Designing a minibinder against a PBP domain-containing protein

Our target is a PBP domain-containing protein from Gammaproteobacteria.

Target sequence: MNIKFAVAGFALWACSAFATEVVTHPAVAMDQLTVTQLRAIYSMRQQNWPDGTTIRVFVLSAKNPIHQSFAKEKLQMFPYQLDRIWQKITYSGLGSAPVVLASEQQMREVVANTEGAIGYIENSDELSKLKVIHVTQ

Starting binder: DSEEELEEFYDFLEEFFNKYQKREFELYKEAEDAGDEDLEDRIEKEMDEKMDRAFEEFLEKLRRRRRRRQ

Computed backbone of the complex, before any changes:
């Protein structure tokens, strides 16, 4: 009787079902970003990709669990910290908050069809029109 | 000069995050992993208050500078 323990390895992947992936439009020529770089993008400080293409930043509602997971896991920030930053740059008149989308489905569609776009999704098998960005350290 | 003030704001943010964010956020993640919701809430509240005080101090510095130039 042979022991069947393959389930344990698969369970690790299942426990990450709410893991958030950072995604861009496929034409964005970046494969990875550091946490510091991602914060600069999402605080709206960095406005262009290295090739000069304008960064188009998209988010979900602050109440959306995918947004909360993205902020904590990928930015290592509390969602209210982002709201505070966006309020301050908007109040100054020099910048704008990111565009808020209604759903993860809309996020997938908008990011796939907008040059320079960056967003996030819940991990899934359906990534054919998106580019996943690896967030390091 | 509003553009200079925005750049100062981003420099202030970077300094704030470098000084506090990693340590406090690691404590938050440990509380979350332990399921200690009261501690999660306290850490978040303390960071919110700290950030709010730091923002107000930064903004007051800018307001004083503007008044002196008038």
């Amino acid at each position: 009787m042979n022991i069947k323990f393959a389930v344990a390895g698969f369970a690790l992947w299942a426990c990450s079902a709410f893991a958030t992936e950072v995604v861009t439009h496929p034409a964005v020529a970046m494969d990875q970003l550091t946490v510091t770089q991602l914060r600069a993008i999402y605080s709206m400080r960095q406005q262009n990709w290295p090739d000069g293409t304008t960064i188009r930043v998209f988010v979900l509602s602050a109440k959306n669990p995918i947004h909360q997971s993205f902020a904590k896991e990928k930015l290592q920030m509390f969602p209210y910290q982002l709201d505070r930053i966006w309020q301050k740059i908007t109040y100054s008149g020099l910048g704008s908050a990111p565009v808020v989308l209604a759903s993860e489905q809309q996020m997938r569609e908008v990011v796939a069809n907008t040059e320079g776009a960056i967003g996030y999704i819940e991990n899934s098998d359906e990534l054919s029109k998106l580019k996943v960005i690896h967030v390091t350290q | 000069d509003s553009e200079e003030e925005l750049e100062e704001f981003y420099d202030f943010l970077e300094e704030f995050f470098n000084k506090y964010q990693k340590r406090e956020f690691e404590l938050y993640k440990e509380a979350e992993d332990a399921g200690d919701e009261d501690l999660e809430d306290r850490i978040e509240k303390e960071m919110d208050e700290k950030m709010d005080r730091a923002f107000e101090e930064f903004l007051e510095k800018l307001r004083r500078r503007r008044r002196r130039r008038q």

Nothing here comes from an assay; every structure and every effect on binding is a model's prediction.

We begin with the starting binder as the reference and make the change F17->A. This phenylalanine, in the binder's first helix, rests against the target's M77 and I85. The variant is predicted to bind far more weakly than the reference. Alanine keeps no steady contact with the target, probably because a lone methyl group cannot cover the hydrophobic surface that the ring did. We keep F17.

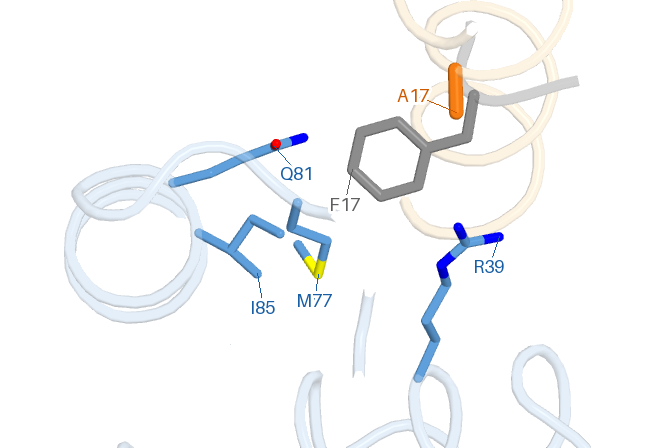
F17->A near target R39, M77, Q81 and I85, with the old side chain gray, the new one orange and the target's residues blue. Throughout, dashed lines are the polar contacts of just the one model drawn; the description keeps to bonds found in a majority of the models.

Now take S2->T, near the start of that helix, where serine only grazes the target's L94. When we introduce it, predicted binding holds steady. Threonine brushes both G93 and L94, apparently too lightly for its extra methyl to matter, and the reference stands.

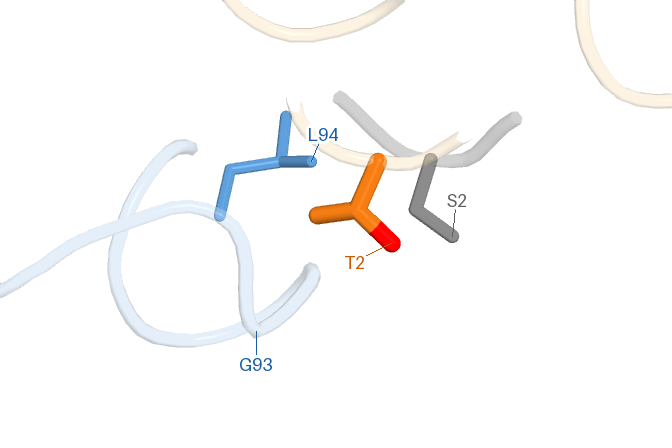
S2->T beside target G93 and L94.

Next is Y10->L, also in the first helix. The tyrosine lies against the target's S43, R45 and I89, hydrogen-bonds to the backbone of S43, and has a backbone hydrogen bond with R45. On this prediction, the change would make binding much weaker. Of those contacts, leucine retains only the packing against R45. It is hydrophobic, but has neither the ring's reach nor a hydroxyl, and this partly polar site seems to need more than grease. Y10 stays.

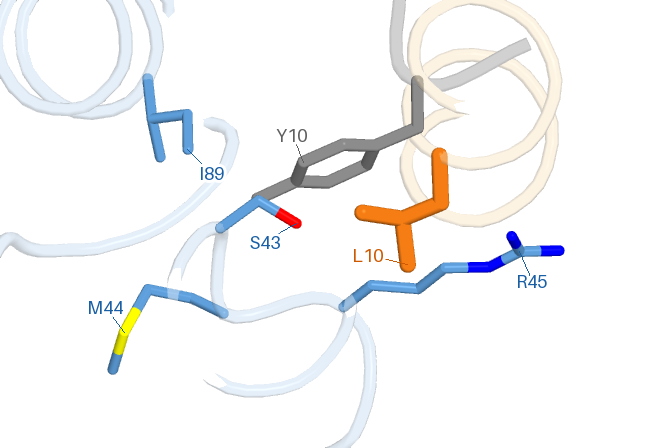
Y10->L with target S43, M44, R45 and I89.

With E3->H, we replace a first-helix glutamate that has no lasting contact with the target. The computed verdict is neutral. Histidine makes no lasting contact either, so this position probably contributes little to the interface, and we leave it alone.

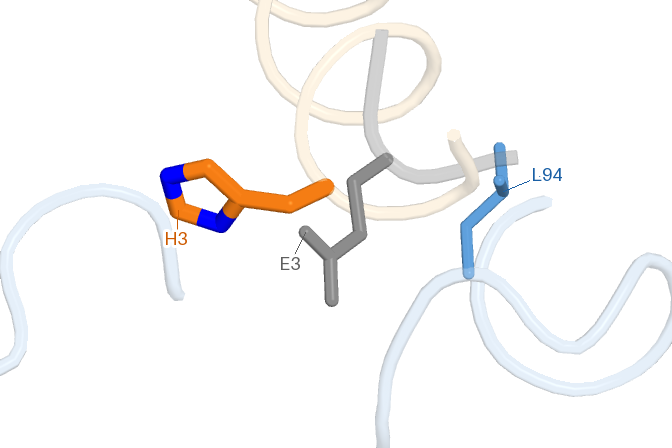
E3->H with target L94.

Over in the binder's second helix we have L59->F, where leucine just reaches the target's K88. This change is expected to improve binding. Phenylalanine settles against K88, although the binder's F9 loses contact with the target's I85. Remember that lysine carries its charge at the end of a hydrocarbon chain, and the larger ring plausibly covers that chain better. This variant becomes the reference.

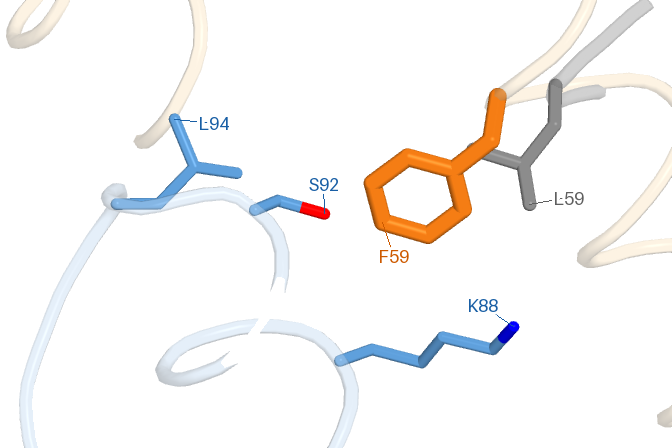
L59->F with target K88, S92 and L94.

Back in the first helix, consider L13->E. The leucine sits against the target's I85. In this variant, modelled binding is weaker than in the reference. Glutamate gives up I85 and hydrogen-bonds to S43 instead. Some contacts form elsewhere, but the binder's E7 loses its salt bridge to the target's R45, and Y10 loses part of its hold on S43 and R45. The likely lesson is that a new hydrogen bond does not pay for putting a charge into a hydrophobic contact and disturbing its neighbors. We keep L13.

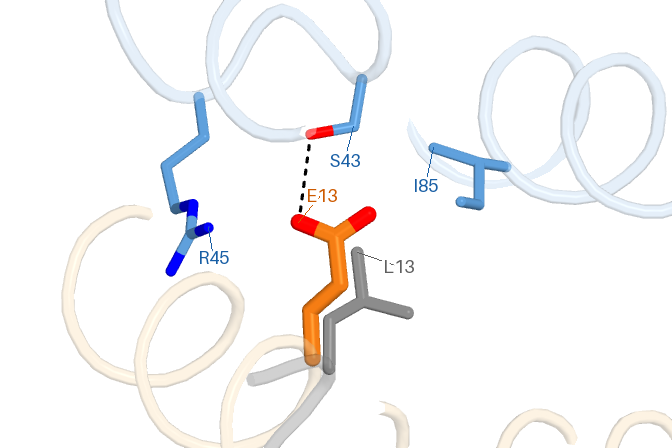
L13->E with target S43, R45 and I85.

What about E7->R? It reverses the charge of the first-helix glutamate that pairs with the target's R45. With arginine in place, predicted binding stays about level. The salt bridge is gone, and the new side chain finds no steady partner. The binder's D11 and E14 also pair with R45 in the starting design, which may make this one bridge dispensable. The reference is unchanged.

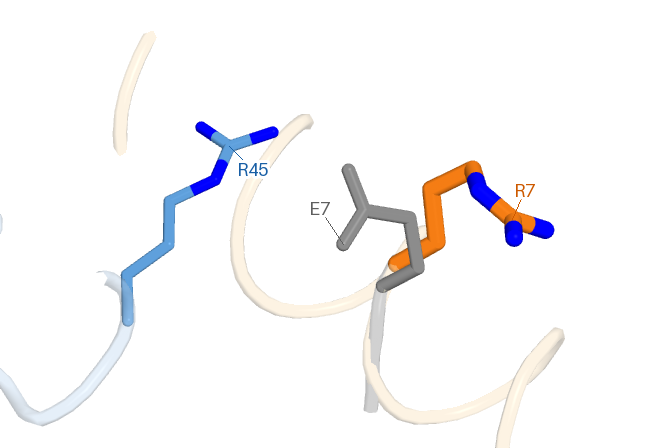
E7->R beside target R45.

Near the far end of the second helix, R66->M replaces an arginine that skims the target's S92. The prediction is that this would make no real difference to binding. Methionine has no persistent contact, which suggests that the original touch is worth little. We do not carry it forward.

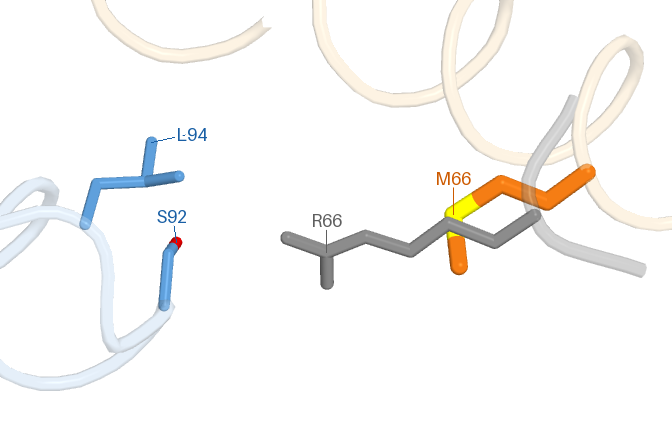
R66->M with target S92 and L94.

Then comes D52->Q, in the middle of the second helix, where aspartate forms a salt bridge with the target's R84. The modelled result is neither a gain nor a loss. Uncharged glutamine makes only a glancing contact with R84. Perhaps the bridge is worth little because water competes for both charges. We stay with D52.

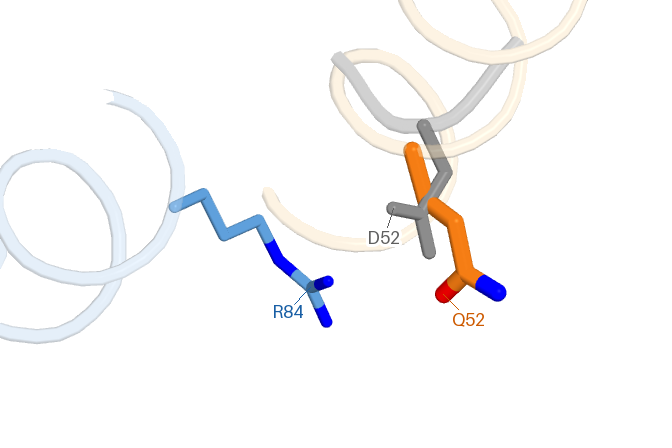
D52->Q beside target R84.

We return to the binder's position 7 with E7->D, which keeps the charge but shortens the side chain that pairs with the target's R45. This is expected to leave binding much as it is. Aspartate hardly reaches R45, and the salt bridge drops out. Two quite different replacements now suggest that this bridge is optional, though neither gives us a reason to replace E7.

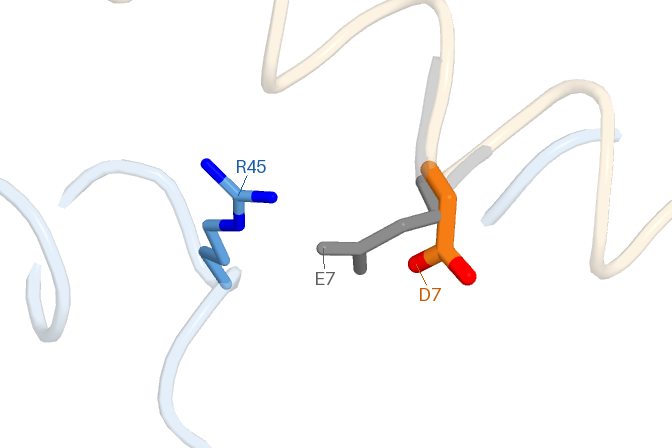
E7->D beside target R45.

Now look at M51->K. This second-helix methionine nestles against the target's Q81 and I85 in the reference. The variant's computed binding is far weaker. Lysine makes no steady contact, and the binder shifts on the target. A few new contacts appear, but the binder's Y10 comes away from S43 and E7 loses its bridge to R45. Lysine and methionine are similar in size, so the likely culprit is a positive charge at a site suited to nonpolar packing, close to the target's own R84. We discard this variant.

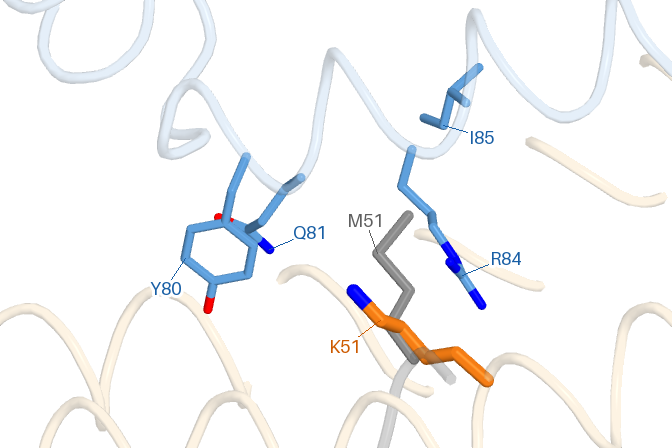
M51->K with target Y80, Q81, R84 and I85.

In E5->K we reverse a charge early in the first helix, where glutamate lightly touches the target's L94. Once the change is made, predicted binding remains about the same. Lysine touches L94 just as lightly, so the sign of the charge seems unimportant here. The reference holds.

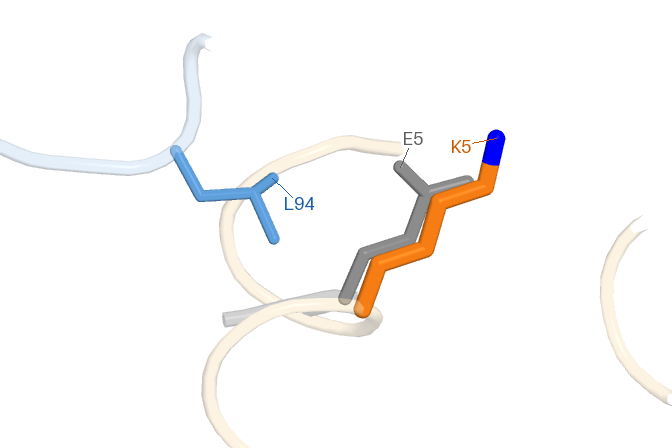
E5->K beside target L94.

Further along that helix is F25->I. The phenylalanine spans four target residues, K72, Q76, M77 and F78. By the prediction, this change would weaken binding. Isoleucine still meets Q76, M77 and F78, but no longer K72. A shorter, branched side chain probably cannot cover this patch as a broad, flat ring does, so we keep F25.

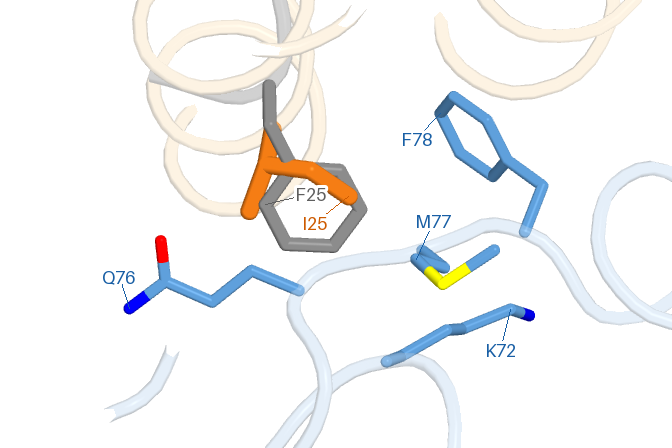
F25->I with target K72, Q76, M77 and F78.

F55->Y adds a hydroxyl to a second-helix ring that lies against the target's R84, I85 and K88. The predicted verdict here is a draw. Tyrosine keeps R84 and K88, while both it and the binder's M51 lose I85. Those losses do not show in the outcome, perhaps because the ring's remaining contacts are enough. F55 stays.

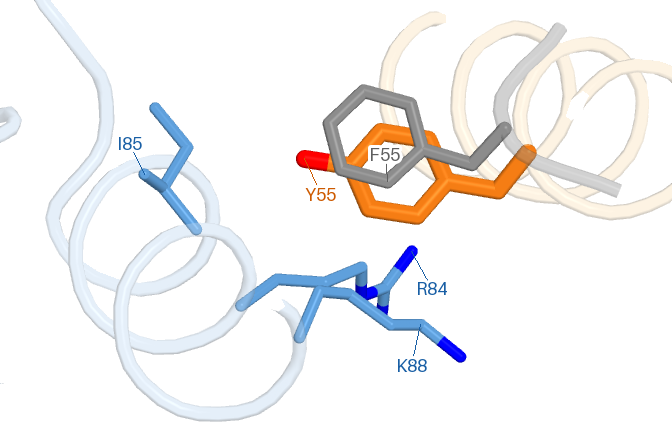
F55->Y with target R84, I85 and K88.

Let's turn to M51->F, again at the second-helix methionine that contacts the target's Q81 and I85. This change is expected to strengthen binding. Phenylalanine keeps both contacts and adds R84. Elsewhere, the binder's F9 regains I85 as F17 loses it, E44 forms a salt bridge with the target's K72, and D52 comes against Y80. Taken with the lysine variant, this suggests a site that favors uncharged bulk, which a ring supplies better than methionine. This variant becomes the reference.

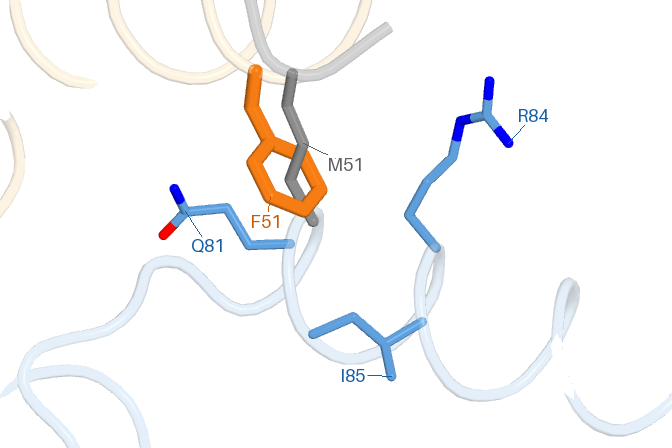
M51->F with target Q81, R84 and I85.

On that reference we try E56->R, at a second-helix glutamate that forms a salt bridge with the target's R84. Predicted binding is about as strong in the variant as in the reference. Arginine has no steady contact with the target. The binder's D52 also pairs with R84 in the reference, which may cushion the loss. We keep E56.

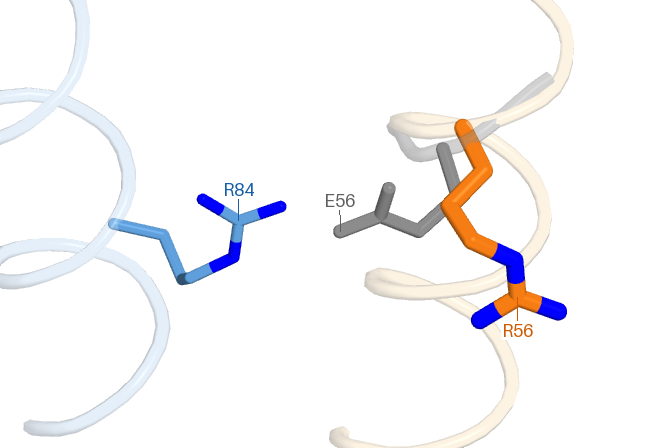
E56->R beside target R84.

That leaves M51->F/L59->F as the best design overall, predicted to bind far better than the starting binder.

Final binder: DSEEELEEFYDFLEEFFNKYQKREFELYKEAEDAGDEDLEDRIEKEMDEKFDRAFEEFFEKLRRRRRRRQ

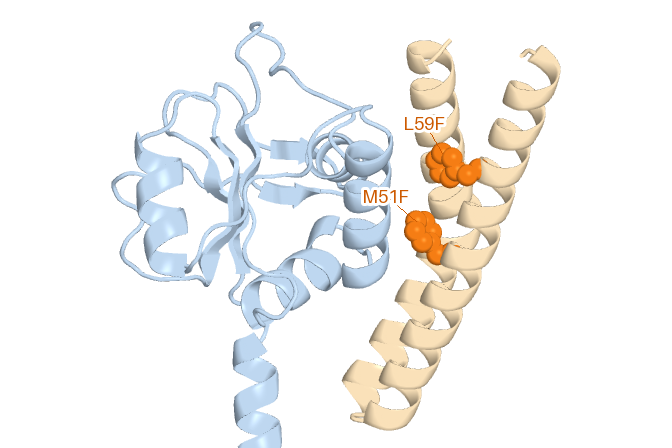
The whole final complex, with the target pale blue, the binder pale orange and the side chains that differ from the start as orange spheres.

So what does this target want from a binder? The predictions favor large, uncharged side chains, especially aromatic ones, along both helices. On the first helix, they favor tyrosine at position 10 for packing and hydrogen bonding around the target's S43 and R45, and leucine at 13 against I85. They favor phenylalanine at 17 against M77, and at 25 across K72, Q76, M77 and F78. On the second helix, they favor phenylalanine at 51 against the target's Q81, R84 and I85, and at 59 against K88, with either phenylalanine or tyrosine at 55.

The predictions argue against trading the rings at binder positions 10, 17 and 25 for smaller aliphatic side chains, and against putting charges into the packed positions 13 and 51. The salt bridges from 7, 52 and 56 each look dispensable, though we have only removed them one at a time, and the peripheral positions 2, 3, 5 and 66 are indifferent to the changes tried. For this target, predicted binding depends more on close nonpolar packing, including against its lysine and arginine side chains, than on any one of the charge pairs we changed.